The target is a UDP-glucose/GDP-mannose dehydrogenase C-terminal domain-containing protein from Pseudomonadota, possibly just one domain of it: MGQYVADRVARAMMKRGFPVVGSRILVLGLTFKENCPDIRNSKVVDVINALRDYNAIVDVHDPLADPDETKSEYGFSPAQSLPDTSNYEAIVVAVAHREYLDLGAQRLRALGKDGAVLFDVKAVFPKSDSDGRL

The starting binder is a nanobody, numbered sequentially rather than by an antibody scheme: QVQLVESGGGLVQAGGSLRLSCAASGYTGDLLAVGWFRQAPGKEREGVAAMVVKKDKTLYADSVKGRFTISRDKGKNTVYLQMDSLKPEDTATYYCAATFLKEGGEPYQQWGQGTQVTVSS

Computed backbone of the complex, before any changes:
Amino acid sequence: MGQYVADRVARAMMKRGFPVVGSRILVLGLTFKENCPDIRNSKVVDVINALRDYNAIVDVHDPLADPDETKSEYGFSPAQSLPDTSNYEAIVVAVAHREYLDLGAQRLRALGKDGAVLFDVKAVFPKSDSDGRL
Amino acid sequence: QVQLVESGGGLVQAGGSLRLSCAASGYTGDLLAVGWFRQAPGKEREGVAAMVVKKDKTLYADSVKGRFTISRDKGKNTVYLQMDSLKPEDTATYYCAATFLKEGGEPYQQWGQGTQVTVSS
Repeated sequence: MGQYVADRVARAMMKRGFPVVGSRILVLGLTFKENCPDIRNSKVVDVINALRDYNAIVDVHDPLADPDETKSEYGFSPAQSLPDTSNYEAIVVAVAHREYLDLGAQRLRALGKDGAVLFDVKAVFPKSDSDGRL
Repeated sequence: QVQLVESGGGLVQAGGSLRLSCAASGYTGDLLAVGWFRQAPGKEREGVAAMVVKKDKTLYADSVKGRFTISRDKGKNTVYLQMDSLKPEDTATYYCAATFLKEGGEPYQQWGQGTQVTVSS
């Protein structure tokens, strides 16, 4: 699952002319499921690790995931606020928190560069609004 | 400063083959990954092939899968793109890009200046 998602994201990035290696990828959501602060047994960590195996620079955002608990469990802390930069080559919606649904696909794409990949793991946006989904 | 130099481009008839090389010179740290990209006139740059060195993992664009092969010379910072069964739509400027890691540093990326491949029908 995690490797499959990472491979799909990497292929979509290549189609957009982005080098996968050294590219910046923003993963939205870390918790076990949407709208829940539980980070135990998160399958998103498998996605994150698989993307890092491509030597991409992976930033993680989840306002519901406690930074100290995440650091203790997985060795990194998710950002609590969305970045104010537009320098990502890919945005991966890994957990469908209401915050992300309320922003909508267009606002989420704006977190990335022109032409950035938007990958909708949970298929919660209209199919035409993303560059890949499960 | 690291420089990537592509070579091996040229004019070839459809159905023919070319082998592109990408050689690194200057400072080259550990090679993490390499990719080949191309840009045809009037089109956006697209990824053609990529390799993650330590995982020996490769990816190819659907349009070239089965015809192109990315490889590297182990022990050297030289990467190849073998292009077989070439088609006129493969005509483009081909670029290599590589990501290096300095000891204790962050990854950094370099691009070559490109080499022209022209496939006549």

The site includes a helical stretch of the target from Gln3 to Arg16, a loop from Gly17 to Gly22, and a helix end and turn from Arg52 to Asn55. Arg24 and Ile57 lie on strands. All structures and effects on binding here come from computation, not experiment.

Each mutant is compared with the reference, the best design so far. At first this is the starting nanobody, which cannot be placed on the target with confidence, so its residues have no known contacts.

## Mutant 1: A33P and K57R

A33P puts a rigid ring into the binder's CDR1, and K57R swaps one positive side chain for another in CDR2. Neither old residue has an established partner. What does the pair do?

Result: The mutant scores about level with the reference, and neither change is kept. In its model, Pro33 rests against target Val21, while Arg57 lies along target Gln3 and forms a salt bridge with Asp7. These plausible contacts bring no clear gain.

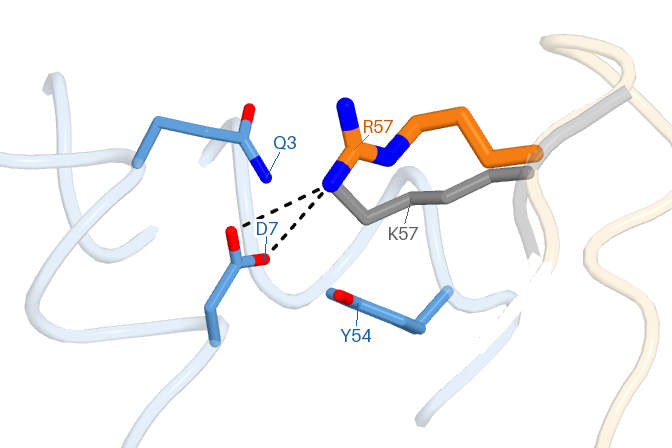
K57R near target Gln3, Asp7 and Tyr54, with the old side chain in gray, the new one in orange and target residues in blue. Here and below, any dashes link polar atoms that lie close in one sampled model; a bond that most other predictions lack is treated as absent in the text.

## Mutant 2: A33F and Q109M

A33F replaces a methyl group with an aromatic ring, and Q109M removes a polar amide from CDR3. With no old contacts to go on, what would you expect from more hydrophobic surface?

Result: Predicted binding is worse, and the changes are dropped. The nanobody still has no reliable placement, so contacts cannot explain the decline.

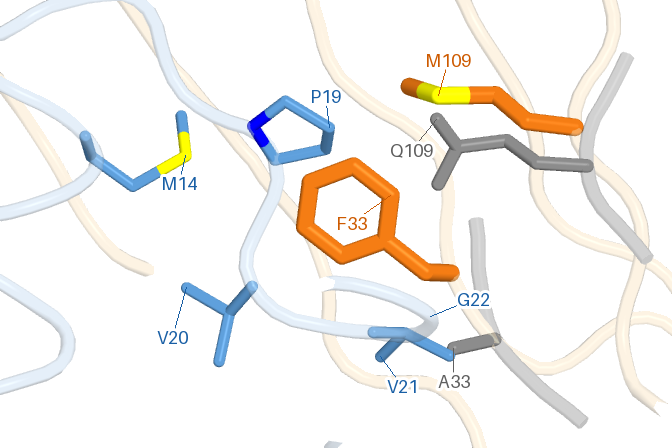
A33F and Q109M with target Met14, Pro19, Val20, Val21 and Gly22.

## Mutant 3: L59P

Binder Leu59, in CDR2, has no assigned partner either. How does the nanobody respond to L59P?

Result: It scores below the reference, with its position still uncertain, and Leu59 stays. Proline restricts the backbone and lacks an amide hydrogen, which may disturb the local fold.

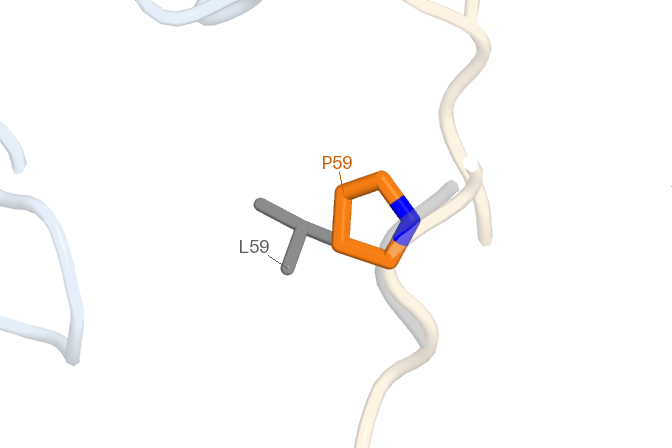
L59P, with the old binder laid onto the new pose and no target residue close enough to draw.

## Mutant 4: L32I and A33L

L32I moves a side-chain branch nearer the backbone, and A33L enlarges its neighbor. The old contacts of both CDR1 residues are unknown. Does this reshaping suit the target?

Result: The mutant is predicted to bind worse and is set aside. No dependable pose emerges to show which change is responsible.

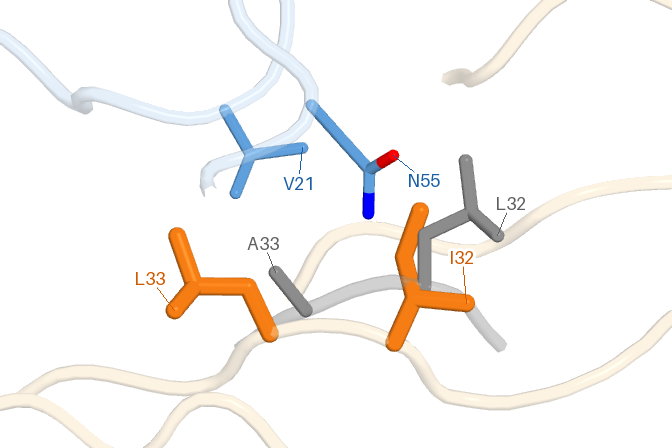
L32I and A33L beside target Val21 and Asn55.

## Mutant 5: A33I and K55N

A33I adds branched bulk to CDR1, while K55N replaces a long, charged CDR2 side chain with a short amide. Again there are no old contacts to consult. Where does this mutant land?

Result: Below the reference, with no settled pose, so it is discarded. Three mutants with a large hydrophobic residue at binder position 33 have now lost ground. Space there may be limited, although each also carries another change.

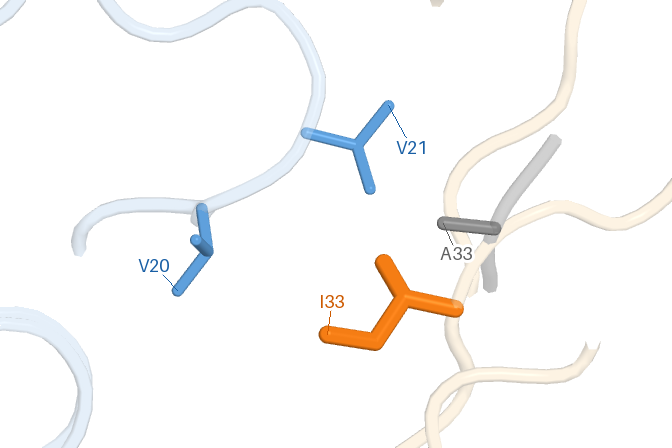
A33I beside target Val20 and Val21.

## Mutant 6: L32E

L32E turns a hydrophobic CDR1 residue with no known partner into an acidic one. What follows from adding this charge?

Result: The mutant is predicted to bind better and becomes the reference. It has a credible pose, with Glu32 against target Val21 and binder Leu59 on a largely hydrophobic patch. Glu32 makes no salt bridge, so its contacts do not readily explain the gain.

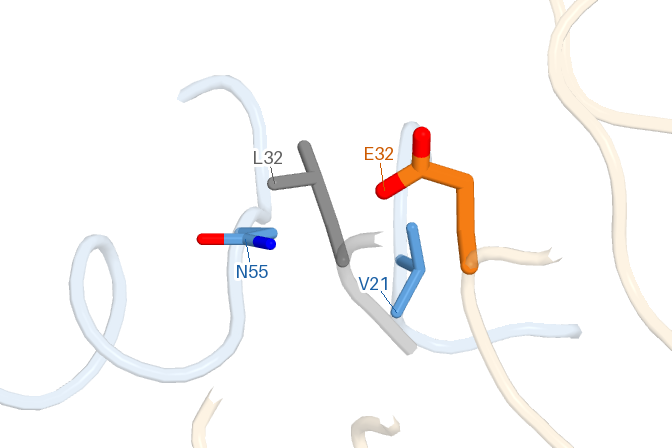
L32E with target Val21 and Asn55.

## Mutant 7: K57V and L59Q

In the new reference, binder Lys57 leans on target Tyr54, and Leu59 sits among target Ala10, Met14, Val20 and Tyr54. K57V shortens the first, and L59Q makes the second polar. How does the interface take this?

Result: The score falls far below the reference, which is retained, and the pose becomes uncertain. An amide probably fits poorly among these nonpolar groups, though the loss of lysine's long chain may also count.

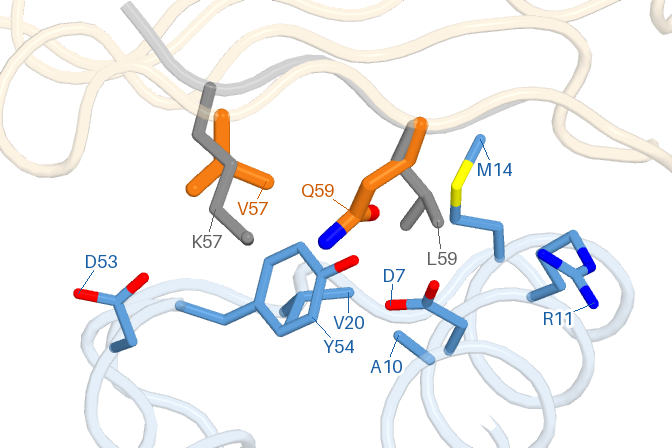
K57V and L59Q laid onto the earlier pose, near target Ala10, Met14, Val20 and Tyr54.

## Mutant 8: L59Y and T99V

L59Y offers that same patch an aromatic ring. T99V removes the hydroxyl from binder Thr99, a CDR3 residue that only grazes target Pro19 and Val21. Is this a good trade?

Result: Predicted binding is much worse, no trustworthy pose remains, and both changes are rejected. Tyrosine may be too large for leucine's place, or the threonine hydroxyl may matter.

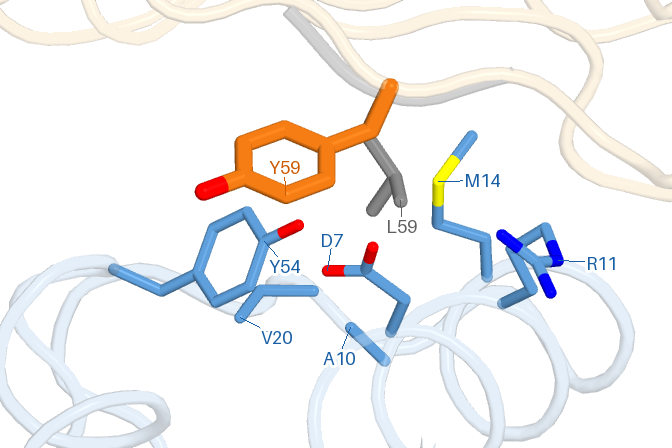
L59Y laid onto the earlier pose, near target Ala10, Met14, Val20 and Tyr54.

## Mutant 9: A33Y and T99I

Binder Ala33 touches target Val21, and Thr99 brushes both Val21 and Pro19. What happens when A33Y and T99I bring larger side chains to this loop?

Result: The mutant scores far below the reference and cannot be placed reliably, so it goes no further. Crowding around target Val21 is a reasonable guess, but the two changes cannot be separated.

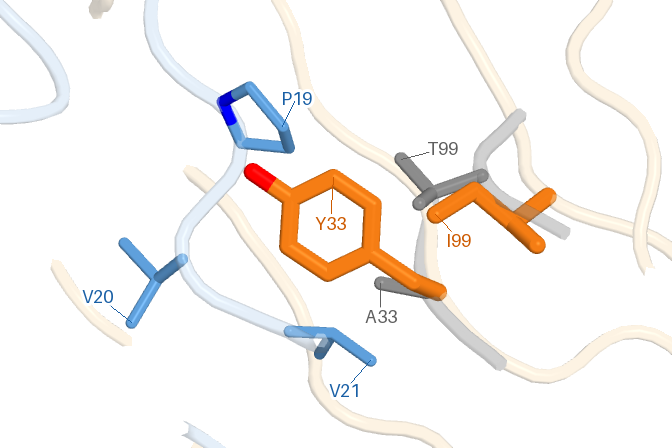
A33Y and T99I laid onto the earlier pose, beside target Pro19, Val20 and Val21.

## Mutant 10: L59Y and L101R

L59Y, at the patch around target Met14, now comes with L101R. This adds a positive charge to CDR3, where binder Leu101 makes slight contact with target Gly22. How does this pairing fare?

Result: It is predicted to bind far worse, loses its defined pose and is dropped. The tyrosine shared with mutant 8 is a suspect, though arginine may contribute.

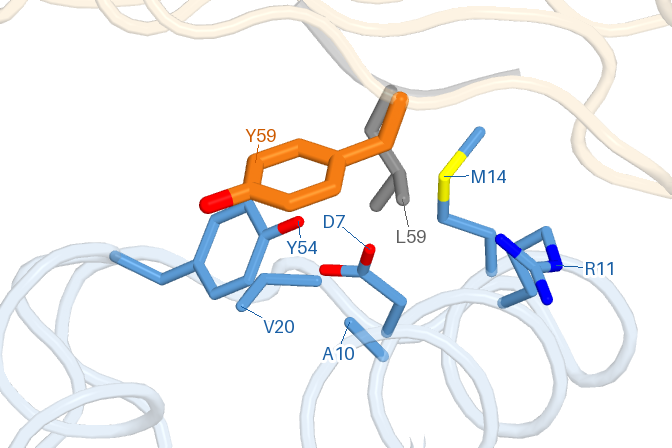
L59Y laid onto the earlier pose, among target Asp7, Ala10, Arg11, Met14, Val20 and Tyr54.

## Mutant 11: L59Y and P107T

Here L59Y replaces the same leucine alongside P107T, which swaps a rigid CDR3 proline lying against target Gly22 for a small polar residue. What is the effect?

Result: The score is again far lower and the placement unreliable, so the reference stands. Three different companion changes with the same outcome point toward Tyr59, without isolating it.

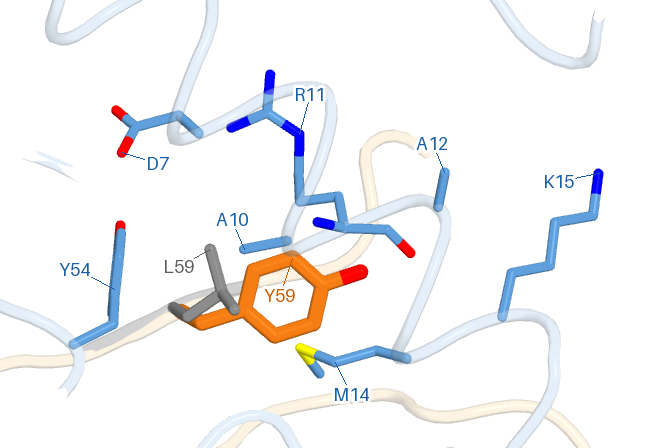
L59Y laid onto the earlier pose, near target Arg11, Met14, Lys15 and Tyr54.

## Mutant 12: L59F and P107W

L59F presents a ring with no hydroxyl to target Ala10, Met14, Val20 and Tyr54. P107W puts a large indole in place of the proline touching target Gly22. How do two aromatics perform?

Result: Predicted binding drops sharply, the pose is no longer secure, and neither change is kept. If position 59 is the cause, the trouble is probably the ring's size or shape rather than tyrosine's hydroxyl alone.

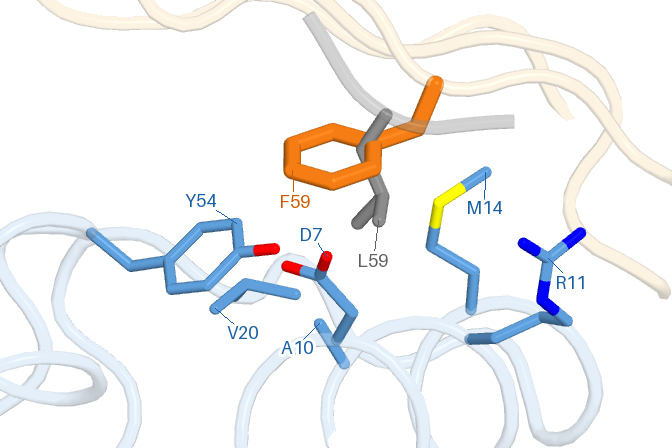
L59F with target Ala10, Arg11, Met14, Val20 and Tyr54.

## Mutant 13: K57Y

Binder Lys57 lies against target Tyr54. Can K57Y, on its own, do that job with a ring?

Result: The mutant scores below the reference and has no convincing pose, so lysine stays. In this background, a flexible chain may settle against target Tyr54 more easily than a rigid ring.

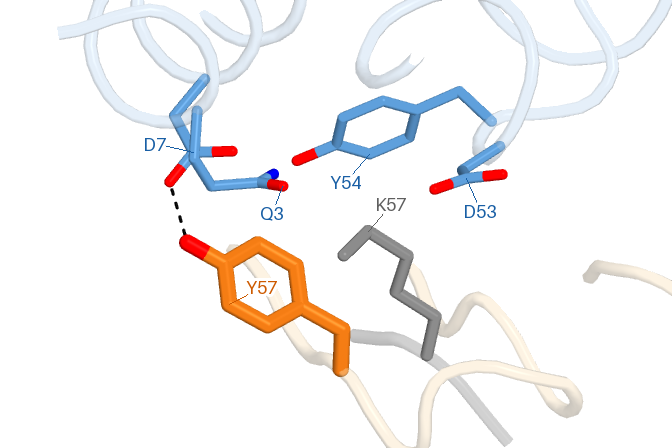
K57Y near target Gln3, Asp7, Asp53 and Tyr54.

## Mutant 14: A33G and G104D

A33G removes the methyl group that touches target Val21. G104D adds an acid to CDR3 at a position with no consistent target contact. What do these changes do together?

Result: The mutant scores far above the reference and replaces it. Gly33 only skims target Val21, and Asp104 has no stable partner, but other contacts shift. Binder Thr99 now hydrogen-bonds to the Val21 backbone, the backbone of binder Glu32 bonds to target Asn55, and binder Glu106 forms a salt bridge with target Arg24. Meanwhile, binder Lys55 loses its contact and salt bridge with target Asp53, and Leu59 leaves Tyr54.

Glycine may let the target loop nestle closer, or aspartate may reshape CDR3. Neither is tested alone.

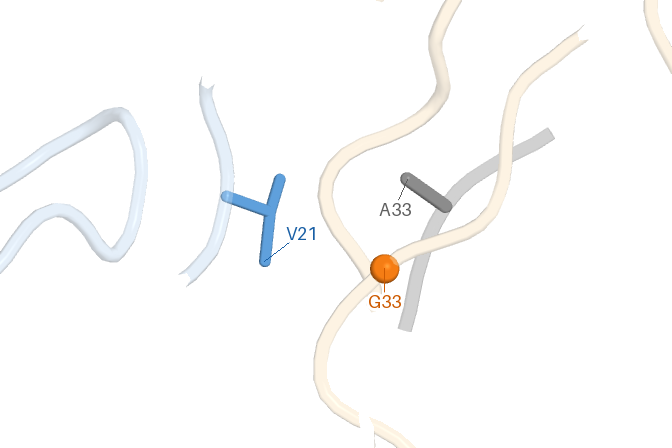
A33G beside target Val21.

## Mutant 15: E32L and K55R

Binder Glu32, through its backbone, and Lys55 both hydrogen-bond to target Asn55. E32L restores the original leucine, while K55R keeps the positive charge and adds hydrogen-bond donors. Which way does the balance tip?

Result: Predicted binding is essentially unchanged, and the reference is kept. Leu32 preserves the backbone bond, which needs no particular side chain. Arg55 keeps the bond to Asn55 and adds contact and a salt bridge with target Asp53. The acid at position 32 may be dispensable by now, unless the two changes offset each other.

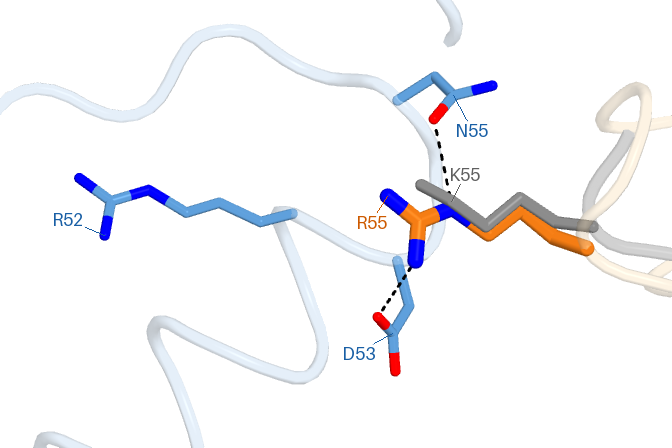
K55R with target Arg52, Asp53 and Asn55.

## Mutant 16: A50I and Q109T

Binder Ala50, in CDR2, touches target Met14. Gln109 rests on target Pro19 and hydrogen-bonds to the Val21 backbone. What comes of enlarging one with A50I and shortening the other with Q109T?

Result: The mutant is predicted to bind better and is carried forward as the reference. Ile50 reaches target Val20 and Tyr54 as well as Met14, while Thr109 stays on Pro19 but gives up the hydrogen bond. Binder Leu59 regains Tyr54, Lys55 returns to target Asp53, and Glu46 meets target Lys15. Fuller hydrophobic packing by isoleucine is the likely reason, though threonine's share is unknown.

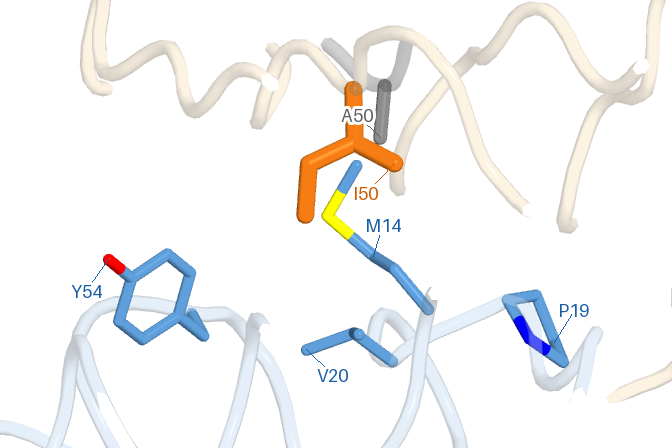
A50I with target Met14, Pro19, Val20 and Tyr54.

## Mutant 17: K57Y and P107Y

Binder Lys57 still contacts target Tyr54, and Pro107 now touches target Gly22 and Ile57. How do K57Y and P107Y behave in this background?

Result: The score is about the same, so neither change is adopted. Tyr107 keeps both of proline's partners, while Tyr57 leaves Tyr54 and just grazes target Gln3. Binder Glu32 bonds to target Asn55 by its side chain instead of its backbone. Binder Lys55 trades its bonds to target Arg52 and Asn55 for a hydrogen bond and salt bridge to Asp53. This interface may tolerate Tyr57 better than that of mutant 13, or Tyr107 may compensate.

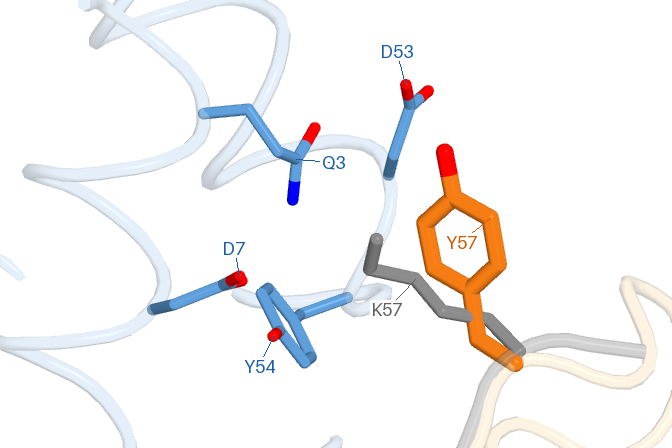
K57Y with target Gln3, Asp7, Asp53 and Tyr54.

## The resulting design

The best design is mutant 16, carrying L32E, A33G, A50I, G104D and Q109T. It scores far above the starting nanobody, and its interface is predicted with confidence.

Its sequence is: QVQLVESGGGLVQAGGSLRLSCAASGYTGDLEGVGWFRQAPGKEREGVAIMVVKKDKTLYADSVKGRFTISRDKGKNTVYLQMDSLKPEDTATYYCAATFLKEDGEPYTQWGQGTQVTVSS

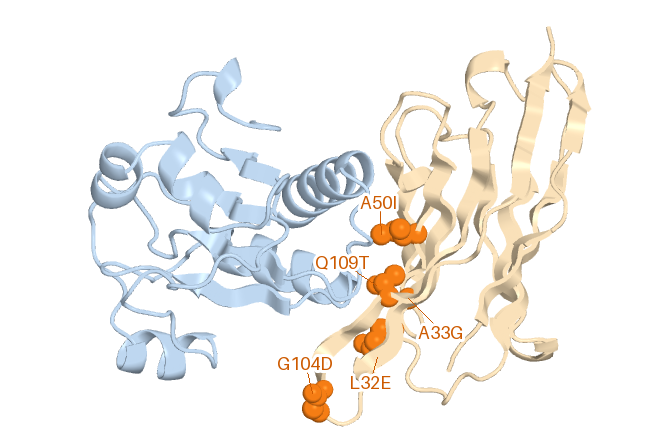
The whole final complex, with the target in pale blue, the binder in pale orange and side chains that differ from the start as orange spheres.

## What this target wants

The predictions favor aliphatic side chains on the patch formed by target Ala10, Met14, Val20 and Tyr54. Binder Ile50 and Leu59 cover it, with Val52 and Lys57 flanking Tyr54.

Along the target loop, they favor a close fit. Binder Phe37 covers Gly17, Phe18 and Pro19, Thr109 meets Pro19, and Pro107 lies on Gly22 and Ile57. Beside target Val21, the preferred combination is a tiny residue at binder position 33 and a hydroxyl-bearing threonine at 99 that bonds to the target backbone.

Polar contacts complete the modelled interface. Binder Asp62 and Glu106 pair with target Arg11 and Arg24, although binder Lys65 brings a like charge close to Arg11. Binder Lys55 hydrogen-bonds to target Asn55 and the Arg52 backbone, and the backbones of binder Glu32, Gly47 and Tyr60 bond to target Asn55, Met14 and Arg11, respectively.

The predictions argue against proline, glutamine or aromatic rings at binder position 59, large side chains at 33, and purely hydrophobic replacements for Thr99, though most of that evidence comes from paired changes. Extra salt bridges to target Asp7 or Asp53 come with no clear gain in predicted binding.